# Shaping an antibody to fit a plasmid stabilization protein

The target is a plasmid stabilization system protein from Planctomycetota. Its binding site is mostly helical, mixing hydrophobic side chains with acidic and basic ones.

Target sequence: MLQPIFTGPARRDLGAIWKHIAADSAEAADRFVDEVDRRIHLLCAQPTQGERDHRVGGCRRVLIGRYLLFYEQAGRELRILRLYHSARRIEKMRLRPDDSP

Starting antibody Fv: VH: EVQLQESGPSLVKPSQTLSLTCSVTGDSVENHKWSWIRKFPGNKLEYMGYINFVGHAVYHPSLKSRISITRDTSKNQYYLQLNSVTTEDTATYYCARDGSNYWGQGTSVTVSS VL: DIVLTQSPATLSVTPGDSVSLSCRASQSVSSFLHWYQQKSHESPRLLIKYASTRASGIPSRFSGSGSGTDFTLSINSVETEDFGMYFCQQSNNRSSTFGGGTKLEIK

A model of the two together, with the target as the first chain:
Amino acid sequence: MLQPIFTGPARRDLGAIWKHIAADSAEAADRFVDEVDRRIHLLCAQPTQGERDHRVGGCRRVLIGRYLLFYEQAGRELRILRLYHSARRIEKMRLRPDDSP
Amino acid sequence: EVQLQESGPSLVKPSQTLSLTCSVTGDSVENHKWSWIRKFPGNKLEYMGYINFVGHAVYHPSLKSRISITRDTSKNQYYLQLNSVTTEDTATYYCARDGSNYWGQGTSVTVSS
Amino acid sequence: DIVLTQSPATLSVTPGDSVSLSCRASQSVSSFLHWYQQKSHESPRLLIKYASTRASGIPSRFSGSGSGTDFTLSINSVETEDFGMYFCQQSNNRSSTFGGGTKLEIK
Repeated sequence: MLQPIFTGPARRDLGAIWKHIAADSAEAADRFVDEVDRRIHLLCAQPTQGERDHRVGGCRRVLIGRYLLFYEQAGRELRILRLYHSARRIEKMRLRPDDSP
Repeated sequence: EVQLQESGPSLVKPSQTLSLTCSVTGDSVENHKWSWIRKFPGNKLEYMGYINFVGHAVYHPSLKSRISITRDTSKNQYYLQLNSVTTEDTATYYCARDGSNYWGQGTSVTVSS
Repeated sequence: DIVLTQSPATLSVTPGDSVSLSCRASQSVSSFLHWYQQKSHESPRLLIKYASTRASGIPSRFSGSGSGTDFTLSINSVETEDFGMYFCQQSNNRSSTFGGGTKLEIK
């Protein structure tokens, strides 16, 4: 099984999402994070499960609730790149710190 | 590698406060959920509660009035405080990264006069 | 609280037997049901996560099935190191709970 690694941006995304949901329900916020963790566990066992994202080679995405989780495999790691509301325009999103050379 | 180690007293008198520390190496307490679980005589397990990655704690309802789980991110530790203990709190206490194989070895706590 | 009822309480078997351990939840836990093994003098060991996914390093003789309220841990051809306690745990809600355990012992 691959080892999951959150990038700095992905941690910040998850924290912001938690706070957004928790404004209405801390229980619902915890349930969302638990579902994210469950899906990452499945991806670590089968990383090709997500849809390819053509902007970055090797990058894939899965839908979790209302959010897209973007990830890639790097050696023995499954790297979580971003979590992004599915209604936003993804062509404007940065997946990595160095996407804007 | 991730390692967890419980520390604290092995004997506590009734009505006192039990305080335990979990020291974490190889990971940050700002990641994941970090839980306390205890095993009673008779091989029964109780999930006591957790502290999540943003520092929000959740407790078993039967303990809610007397339990506190906190963390210190600068020391990479998290803590259990259980107030007003009775002999029924005698157990082996474990800290764990929730939902994983990363557990401490457990620390035996006896509540007795 | 979600109550997890494990059965049987004790299961006596000969090495080589295949066995099934039951965990029944008082209300749906979806797939948020996990299985642990605990041997004497050891911390619990995660066997199965999310009802059916083996944890890293767990032998293929362990498998899990079920969803909602009825869950099964199966051990195909029990080995001598498999004797000990088995617990189910649900994490469907903030208030996680364990089952009462099943003791697997040599006949």

Antibody residues are labelled heavy or light, and all others belong to the target. Numbering is sequential along each chain, without a standard antibody scheme. Every structure and outcome here is computed, and none has been checked by experiment. Each step mutates the baseline, meaning the best design so far.

## Around Trp18 and Arg38

Step 1 puts arginine in place of heavy His56, which rests against Trp18, and aspartate in place of light Asn92, which has no stable contact. Would the antibody be predicted to bind better or worse?

Result: Much worse. The model cannot place it reliably on the target. Histidine's compact ring may suit Trp18 better than a long, charged chain, though the aspartate could also be responsible.

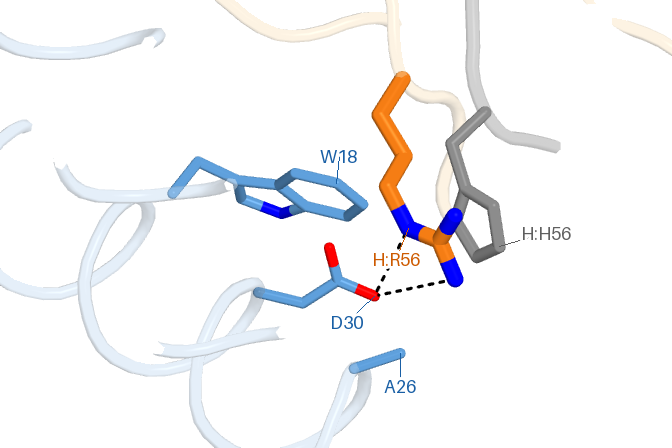
Arginine in place of heavy His56 near Trp18, Ala26 and Asp30, with the old side chain gray, the new one orange and target residues blue. Dashes in these pictures mark polar contacts in a single prediction; some don't hold up in repeat predictions, and the text doesn't count them.

Step 2 tries arginine in place of both light Tyr50, which lies against Arg38 and His41, and light Ser91, which grazes Asp34. Does predicted affinity improve?

Result: No, it drops sharply. The antibody shifts, neither arginine finds a lasting partner, and light Phe32 and light Lys49 lose their packing. Extra positive charge near Arg38 is plausibly unwelcome, as is losing the ring.

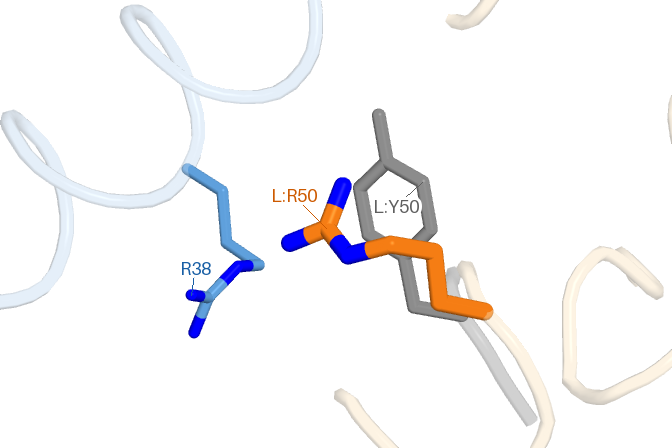
Arginine in place of light Tyr50, with Arg38 shown and the old antibody overlaid on the new pose.

## The Arg11 edge

Step 3 places aspartate at two sites: in place of heavy Asn31, which hydrogen-bonds to Arg11, and of light Ser91, beside Asp34. Is modelled binding impaired?

Result: Yes, it is impaired. Heavy Asp31 forms a salt bridge with Arg11 and light Asp91 brushes Arg38, but the antibody moves. Despite new hydrogen bonds elsewhere, heavy Tyr50 loses Asp30 and heavy Phe53 leaves Trp18. Repulsion between light Asp91 and Asp34 might drive the movement.

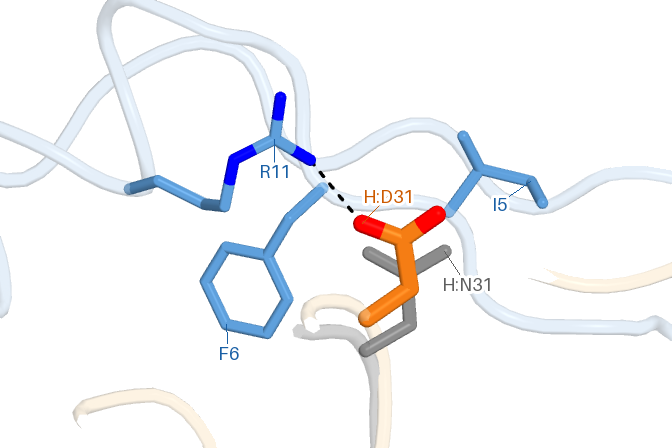
Aspartate in place of heavy Asn31, with Ile5, Phe6 and Arg11 shown and the old antibody overlaid on the new pose.

Step 4 uses serine in place of heavy Asn31, the Arg11 partner, and glycine in place of light Ser31, which just reaches Arg38. Is it correct to say that this variant outperforms the baseline in predicted binding?

Result: No, performance is on par. Heavy Ser31 holds Arg11 through a backbone hydrogen bond, and light Gly31 makes no consistent contact. One hydrogen bond seems to substitute for another. The starting design remains the baseline.

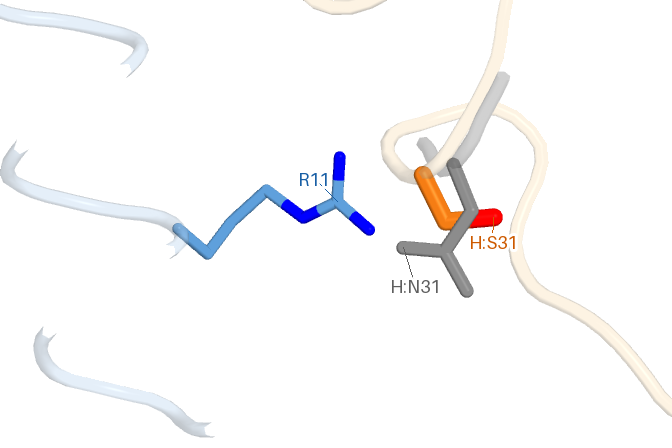
Serine in place of heavy Asn31, beside Arg11.

## The hydrophobic patch and nearby Asp30

Step 5 introduces leucine in place of heavy Phe53, which nestles among Leu14, Gly15, Trp18 and Val33, and glycine in place of light Asn93, which has no regular partner. What is the predicted binding outcome?

Result: No meaningful shift, so neither mutation is kept. The pose does change: the leucine meets Phe6, Leu14, Val33 and Asp37, and heavy Glu30 gains a salt bridge with Arg11. These contacts may offset losses such as the bond from heavy Tyr50 to Asp30.

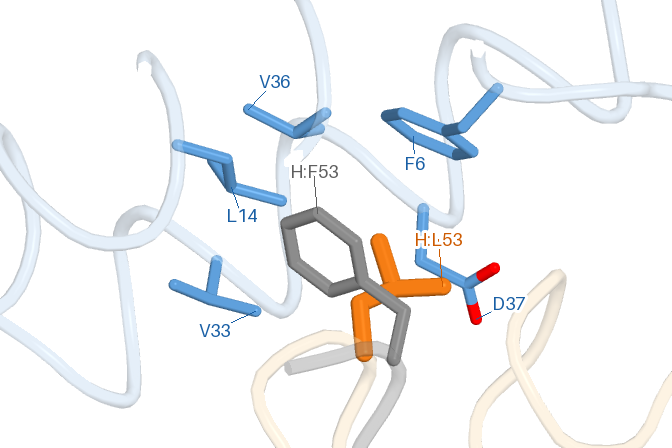
Leucine in place of heavy Phe53 near Phe6, Leu14, Val33 and Asp37, with the old antibody overlaid on the new pose.

Step 6 sets glycine in place of heavy Val54, which touches Trp18, and valine in place of light Arg94, which lies along Glu27 and forms a salt bridge with Asp30. Should we expect better or worse binding?

Result: Far worse, according to the model, which finds no convincing arrangement. The pair removes both a hydrophobic contact and a complementary charge, and either loss could be decisive.

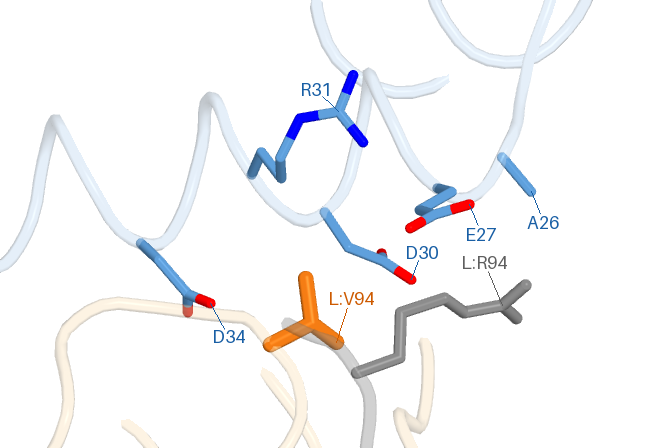
Valine in place of light Arg94, near Glu27, Asp30 and Arg31.

Step 7 puts tyrosine in place of heavy Val58, which skims Asp30, and leucine in place of heavy Gly99, which has no stable contact. Does this improve computed affinity?

Result: Yes, it improves, and both mutations enter the baseline. Neither new side chain steadily touches the target, although heavy Tyr50 now presses against Asp30. The benefit may be indirect, and the contacts do not reveal which mutation supplies it.

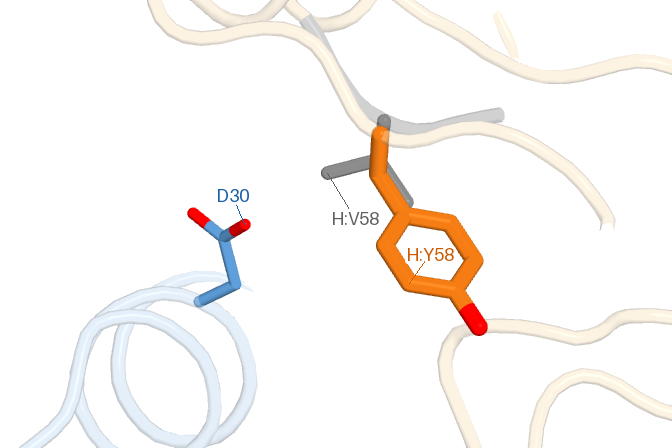
Tyrosine in place of heavy Val58, with Asp30 shown.

Step 8 combines glutamine in place of heavy Asn31, which bonds to Arg11, with glycine in place of heavy Phe53, the ring among Leu14, Gly15, Trp18 and Val33. Is predicted binding impaired?

Result: Yes, severely, and no reliable pose emerges. Glycine has no side chain to cover the hydrophobic patch, which is a likely cause, though the glutamine is not tested separately.

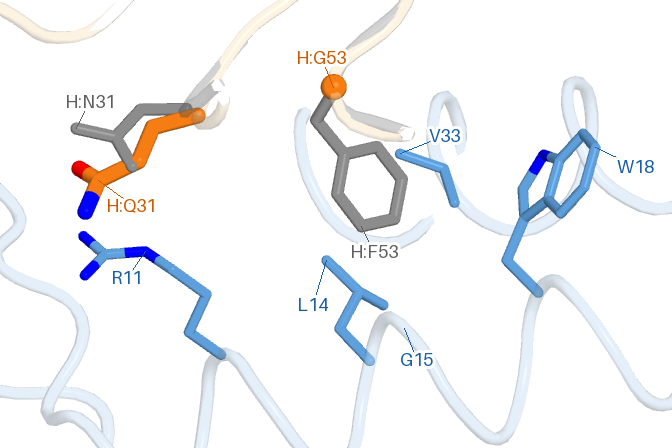
Glycine in place of heavy Phe53 and glutamine in place of heavy Asn31, overlaid on the earlier pose near Arg11, Leu14, Trp18 and Val33.

Step 9 changes two residues that touch Trp18, with tyrosine in place of heavy Phe53 and arginine in place of heavy His56. Is it fair to say that this variant beats the baseline in modelled binding?

Result: No, it falls far short, and its position on the target is uncertain. A hydroxyl may be costly to bury in a greasy patch. However, heavy Arg56 also appears in step 1 with the same outcome, so tyrosine cannot be singled out.

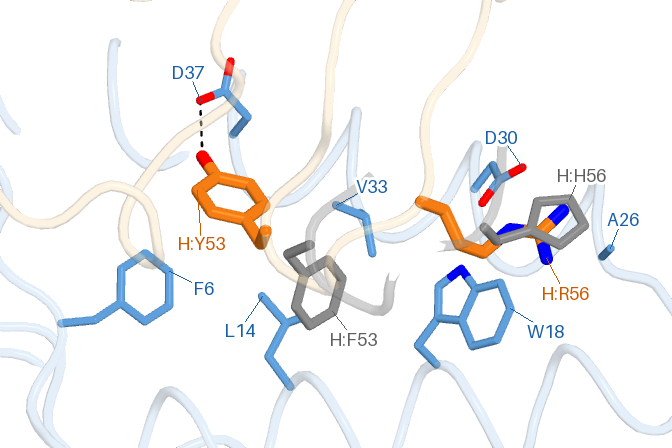
Tyrosine in place of heavy Phe53 and arginine in place of heavy His56, near Leu14, Trp18, Asp30 and Val33.

## Across the site, from Arg11 to His41

Step 10 brings serine in place of heavy Asn31, the Arg11 partner, and arginine in place of light Ser30, which has no lasting contact. What happens to predicted binding?

Result: An improvement, and both mutations are carried forward. Heavy Ser31 again makes a backbone hydrogen bond to Arg11. Light Arg30 sits near the target's Arg31, where like charges should repel, so the contacts do not explain the gain.

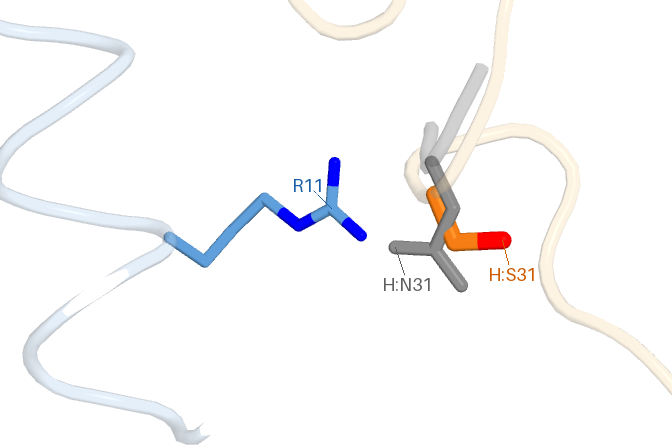
Serine in place of heavy Asn31, next to Arg11.

Step 11 tests isoleucine in place of heavy Phe53, on the hydrophobic patch, and valine in place of light Ser31, at the fringe of Arg38. Would modelled binding be better or worse?

Result: Much worse. The isoleucine touches Phe6 and Leu14, while the valine finds no steady partner. The antibody shifts, breaking the bonds from heavy Tyr50 and heavy Asn52 to Asp30. Since leucine is tolerated in step 5, isoleucine's branching near the backbone may be the trouble, unless the valine is.

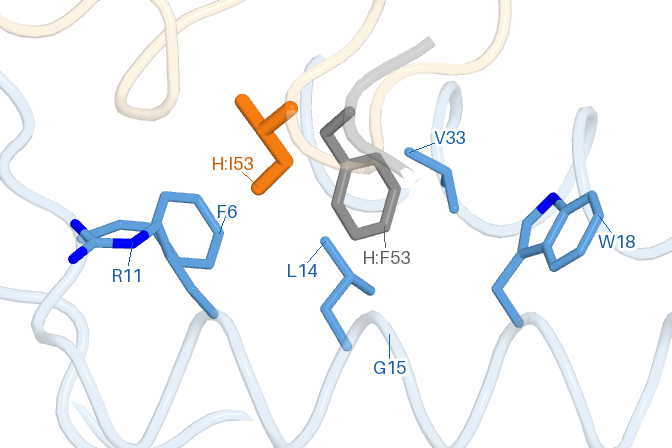
Isoleucine in place of heavy Phe53, with Phe6, Leu14, Trp18 and Val33 shown.

Step 12 puts tryptophan in place of both light Tyr50 and light Arg54. The tyrosine now hydrogen-bonds to Asp37 as well as lying against Arg38 and His41, and the arginine grazes Met1. Does expected affinity rise?

Result: No, it drops. Light Trp50 contacts the same residues without the hydrogen bond, and light Trp54 brushes His41. Light Phe32 and light Lys49 lose their packing, suggesting that the added bulk crowds this region.

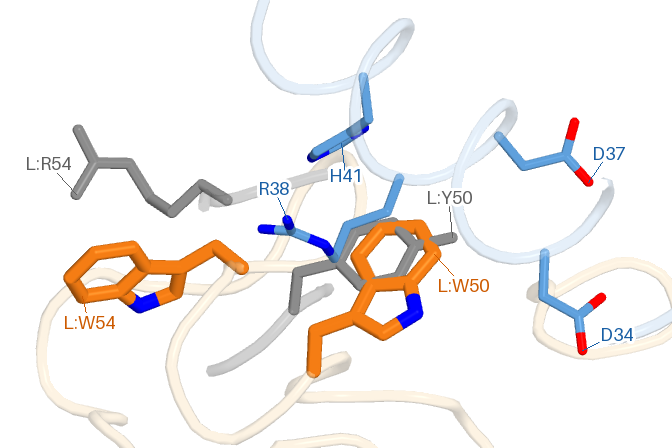
Tryptophan in place of light Tyr50 and light Arg54, near Asp34, Asp37, Arg38 and His41.

Step 13 uses asparagine in place of heavy Ser31, with its backbone bond to Arg11, and glycine in place of light Arg30, near the target's Arg31. Is computed binding impaired?

Result: Yes, it is impaired. The asparagine still bonds to Arg11, and the glycine has no stable contact. Because heavy Ser31 brings no evident gain in step 4, light Arg30 may be the useful half of step 10, though no variant isolates it.

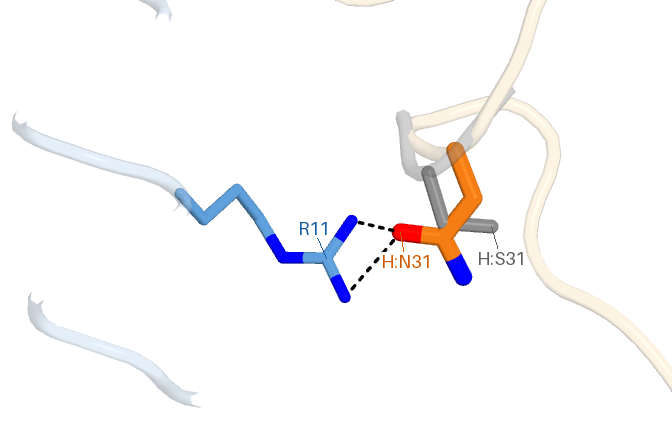
Asparagine in place of heavy Ser31, beside Arg11.

## The light chain around Arg38 and His41

Step 14 introduces isoleucine in place of light Thr53, which now touches Met1 and His41, and methionine in place of light Ala55, which has no regular partner. Is it correct that this variant outperforms the baseline in predicted binding?

Result: Correct, and it becomes the new baseline. The isoleucine keeps those contacts and also reaches Leu42, while light Lys49 gains a hydrogen bond to His41. A nonpolar side chain plausibly suits Met1 and Leu42. The methionine makes no steady contact but could help indirectly.

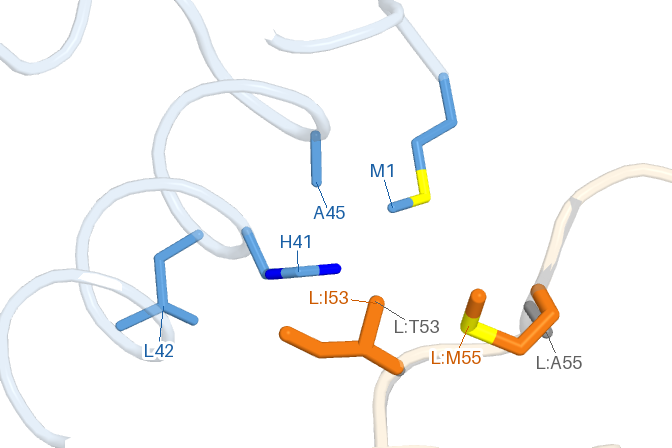
Isoleucine in place of light Thr53 and methionine in place of light Ala55, with Met1, His41 and Leu42 shown.

Step 15 pairs phenylalanine in place of light Arg30, now just skimming the target's Arg31, with valine in place of light Tyr50, which engages Asp37, Arg38 and His41. What is the modelled binding outcome?

Result: A large reduction. The valine meets only Leu42, and the phenylalanine finds no lasting partner. As the antibody slides, heavy Lys33 trades Asp34 for Asp37, and heavy Tyr50 trades Asp30 for Asp34. Light Tyr50 may help keep both chains aligned on the site.

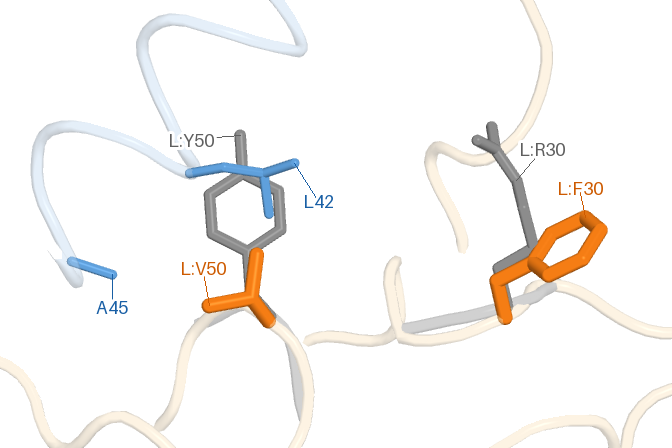
Valine in place of light Tyr50 and phenylalanine in place of light Arg30, with Leu42 and Ala45 shown and the old antibody overlaid on the new pose.

Step 16 tries tyrosine in place of light Phe32, which rests on Asp34 and Arg38, and leucine in place of light Ile53, which touches Met1, His41 and Leu42. Would predicted binding be better or worse?

Result: Neither, it should be similar, and the baseline stands. The tyrosine keeps its packing and adds a hydrogen bond to Glu35, while the leucine loses Met1. These effects may cancel, or both may be small.

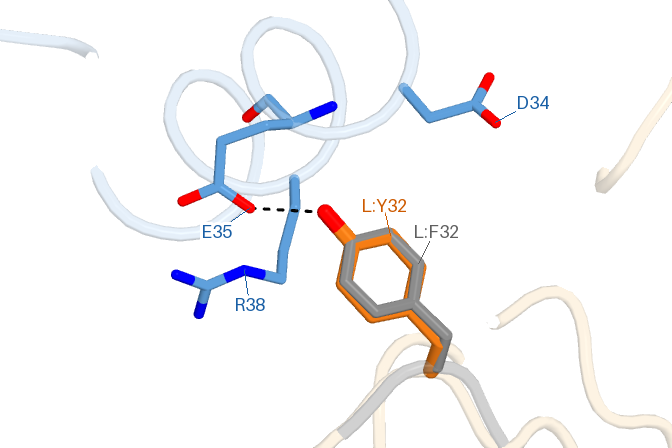
Tyrosine in place of light Phe32, near Asp34, Glu35 and Arg38.

## The whole interface

The best design comes from step 14 and is predicted to bind far better than the start. It carries heavy Ser31, Tyr58 and Leu99, together with light Arg30, Ile53 and Met55.

Final sequence: VH: EVQLQESGPSLVKPSQTLSLTCSVTGDSVESHKWSWIRKFPGNKLEYMGYINFVGHAYYHPSLKSRISITRDTSKNQYYLQLNSVTTEDTATYYCARDLSNYWGQGTSVTVSS VL: DIVLTQSPATLSVTPGDSVSLSCRASQSVRSFLHWYQQKSHESPRLLIKYASIRMSGIPSRFSGSGSGTDFTLSINSVETEDFGMYFCQQSNNRSSTFGGGTKLEIK

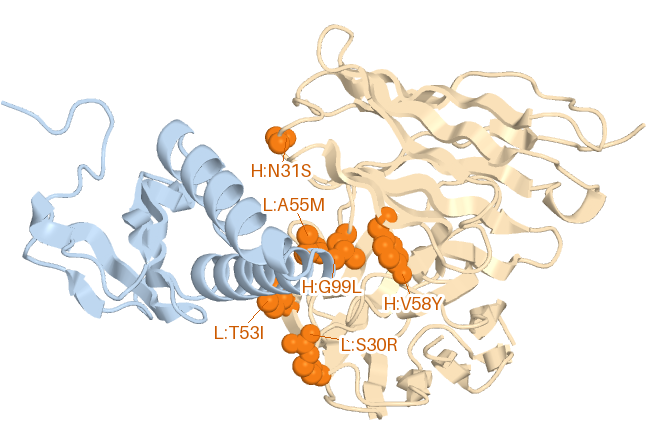
The final complex, with the target pale blue, the antibody pale orange and side chains that differ from the start as orange spheres.

The predictions favor close packing at both ends of the site. At one end, heavy Phe53 covers the hydrophobic patch while heavy Val54 and heavy His56 flank Trp18. At the other, light Tyr50 offers a ring to Arg38 and His41 and a hydrogen bond to Asp37, supported by an aromatic residue at light 32 and a branched hydrophobic one at light 53.

Between them, the target's acids favor positive or hydrogen-bonding partners: light Arg94, heavy Tyr50 and heavy Asn52 for Asp30, heavy Lys33 for Asp34, and light Lys49 for Asp37. Serine or asparagine at heavy 31 can serve Arg11.

Because the mutations come in pairs, the cautions are tentative. The predictions disfavor variants that replace light Tyr50, put glycine, isoleucine or tyrosine at heavy 53, put arginine at heavy 56, add charge at light 91, or remove heavy Val54 and light Arg94 together. They favor keeping the central contacts and refining the positions around them.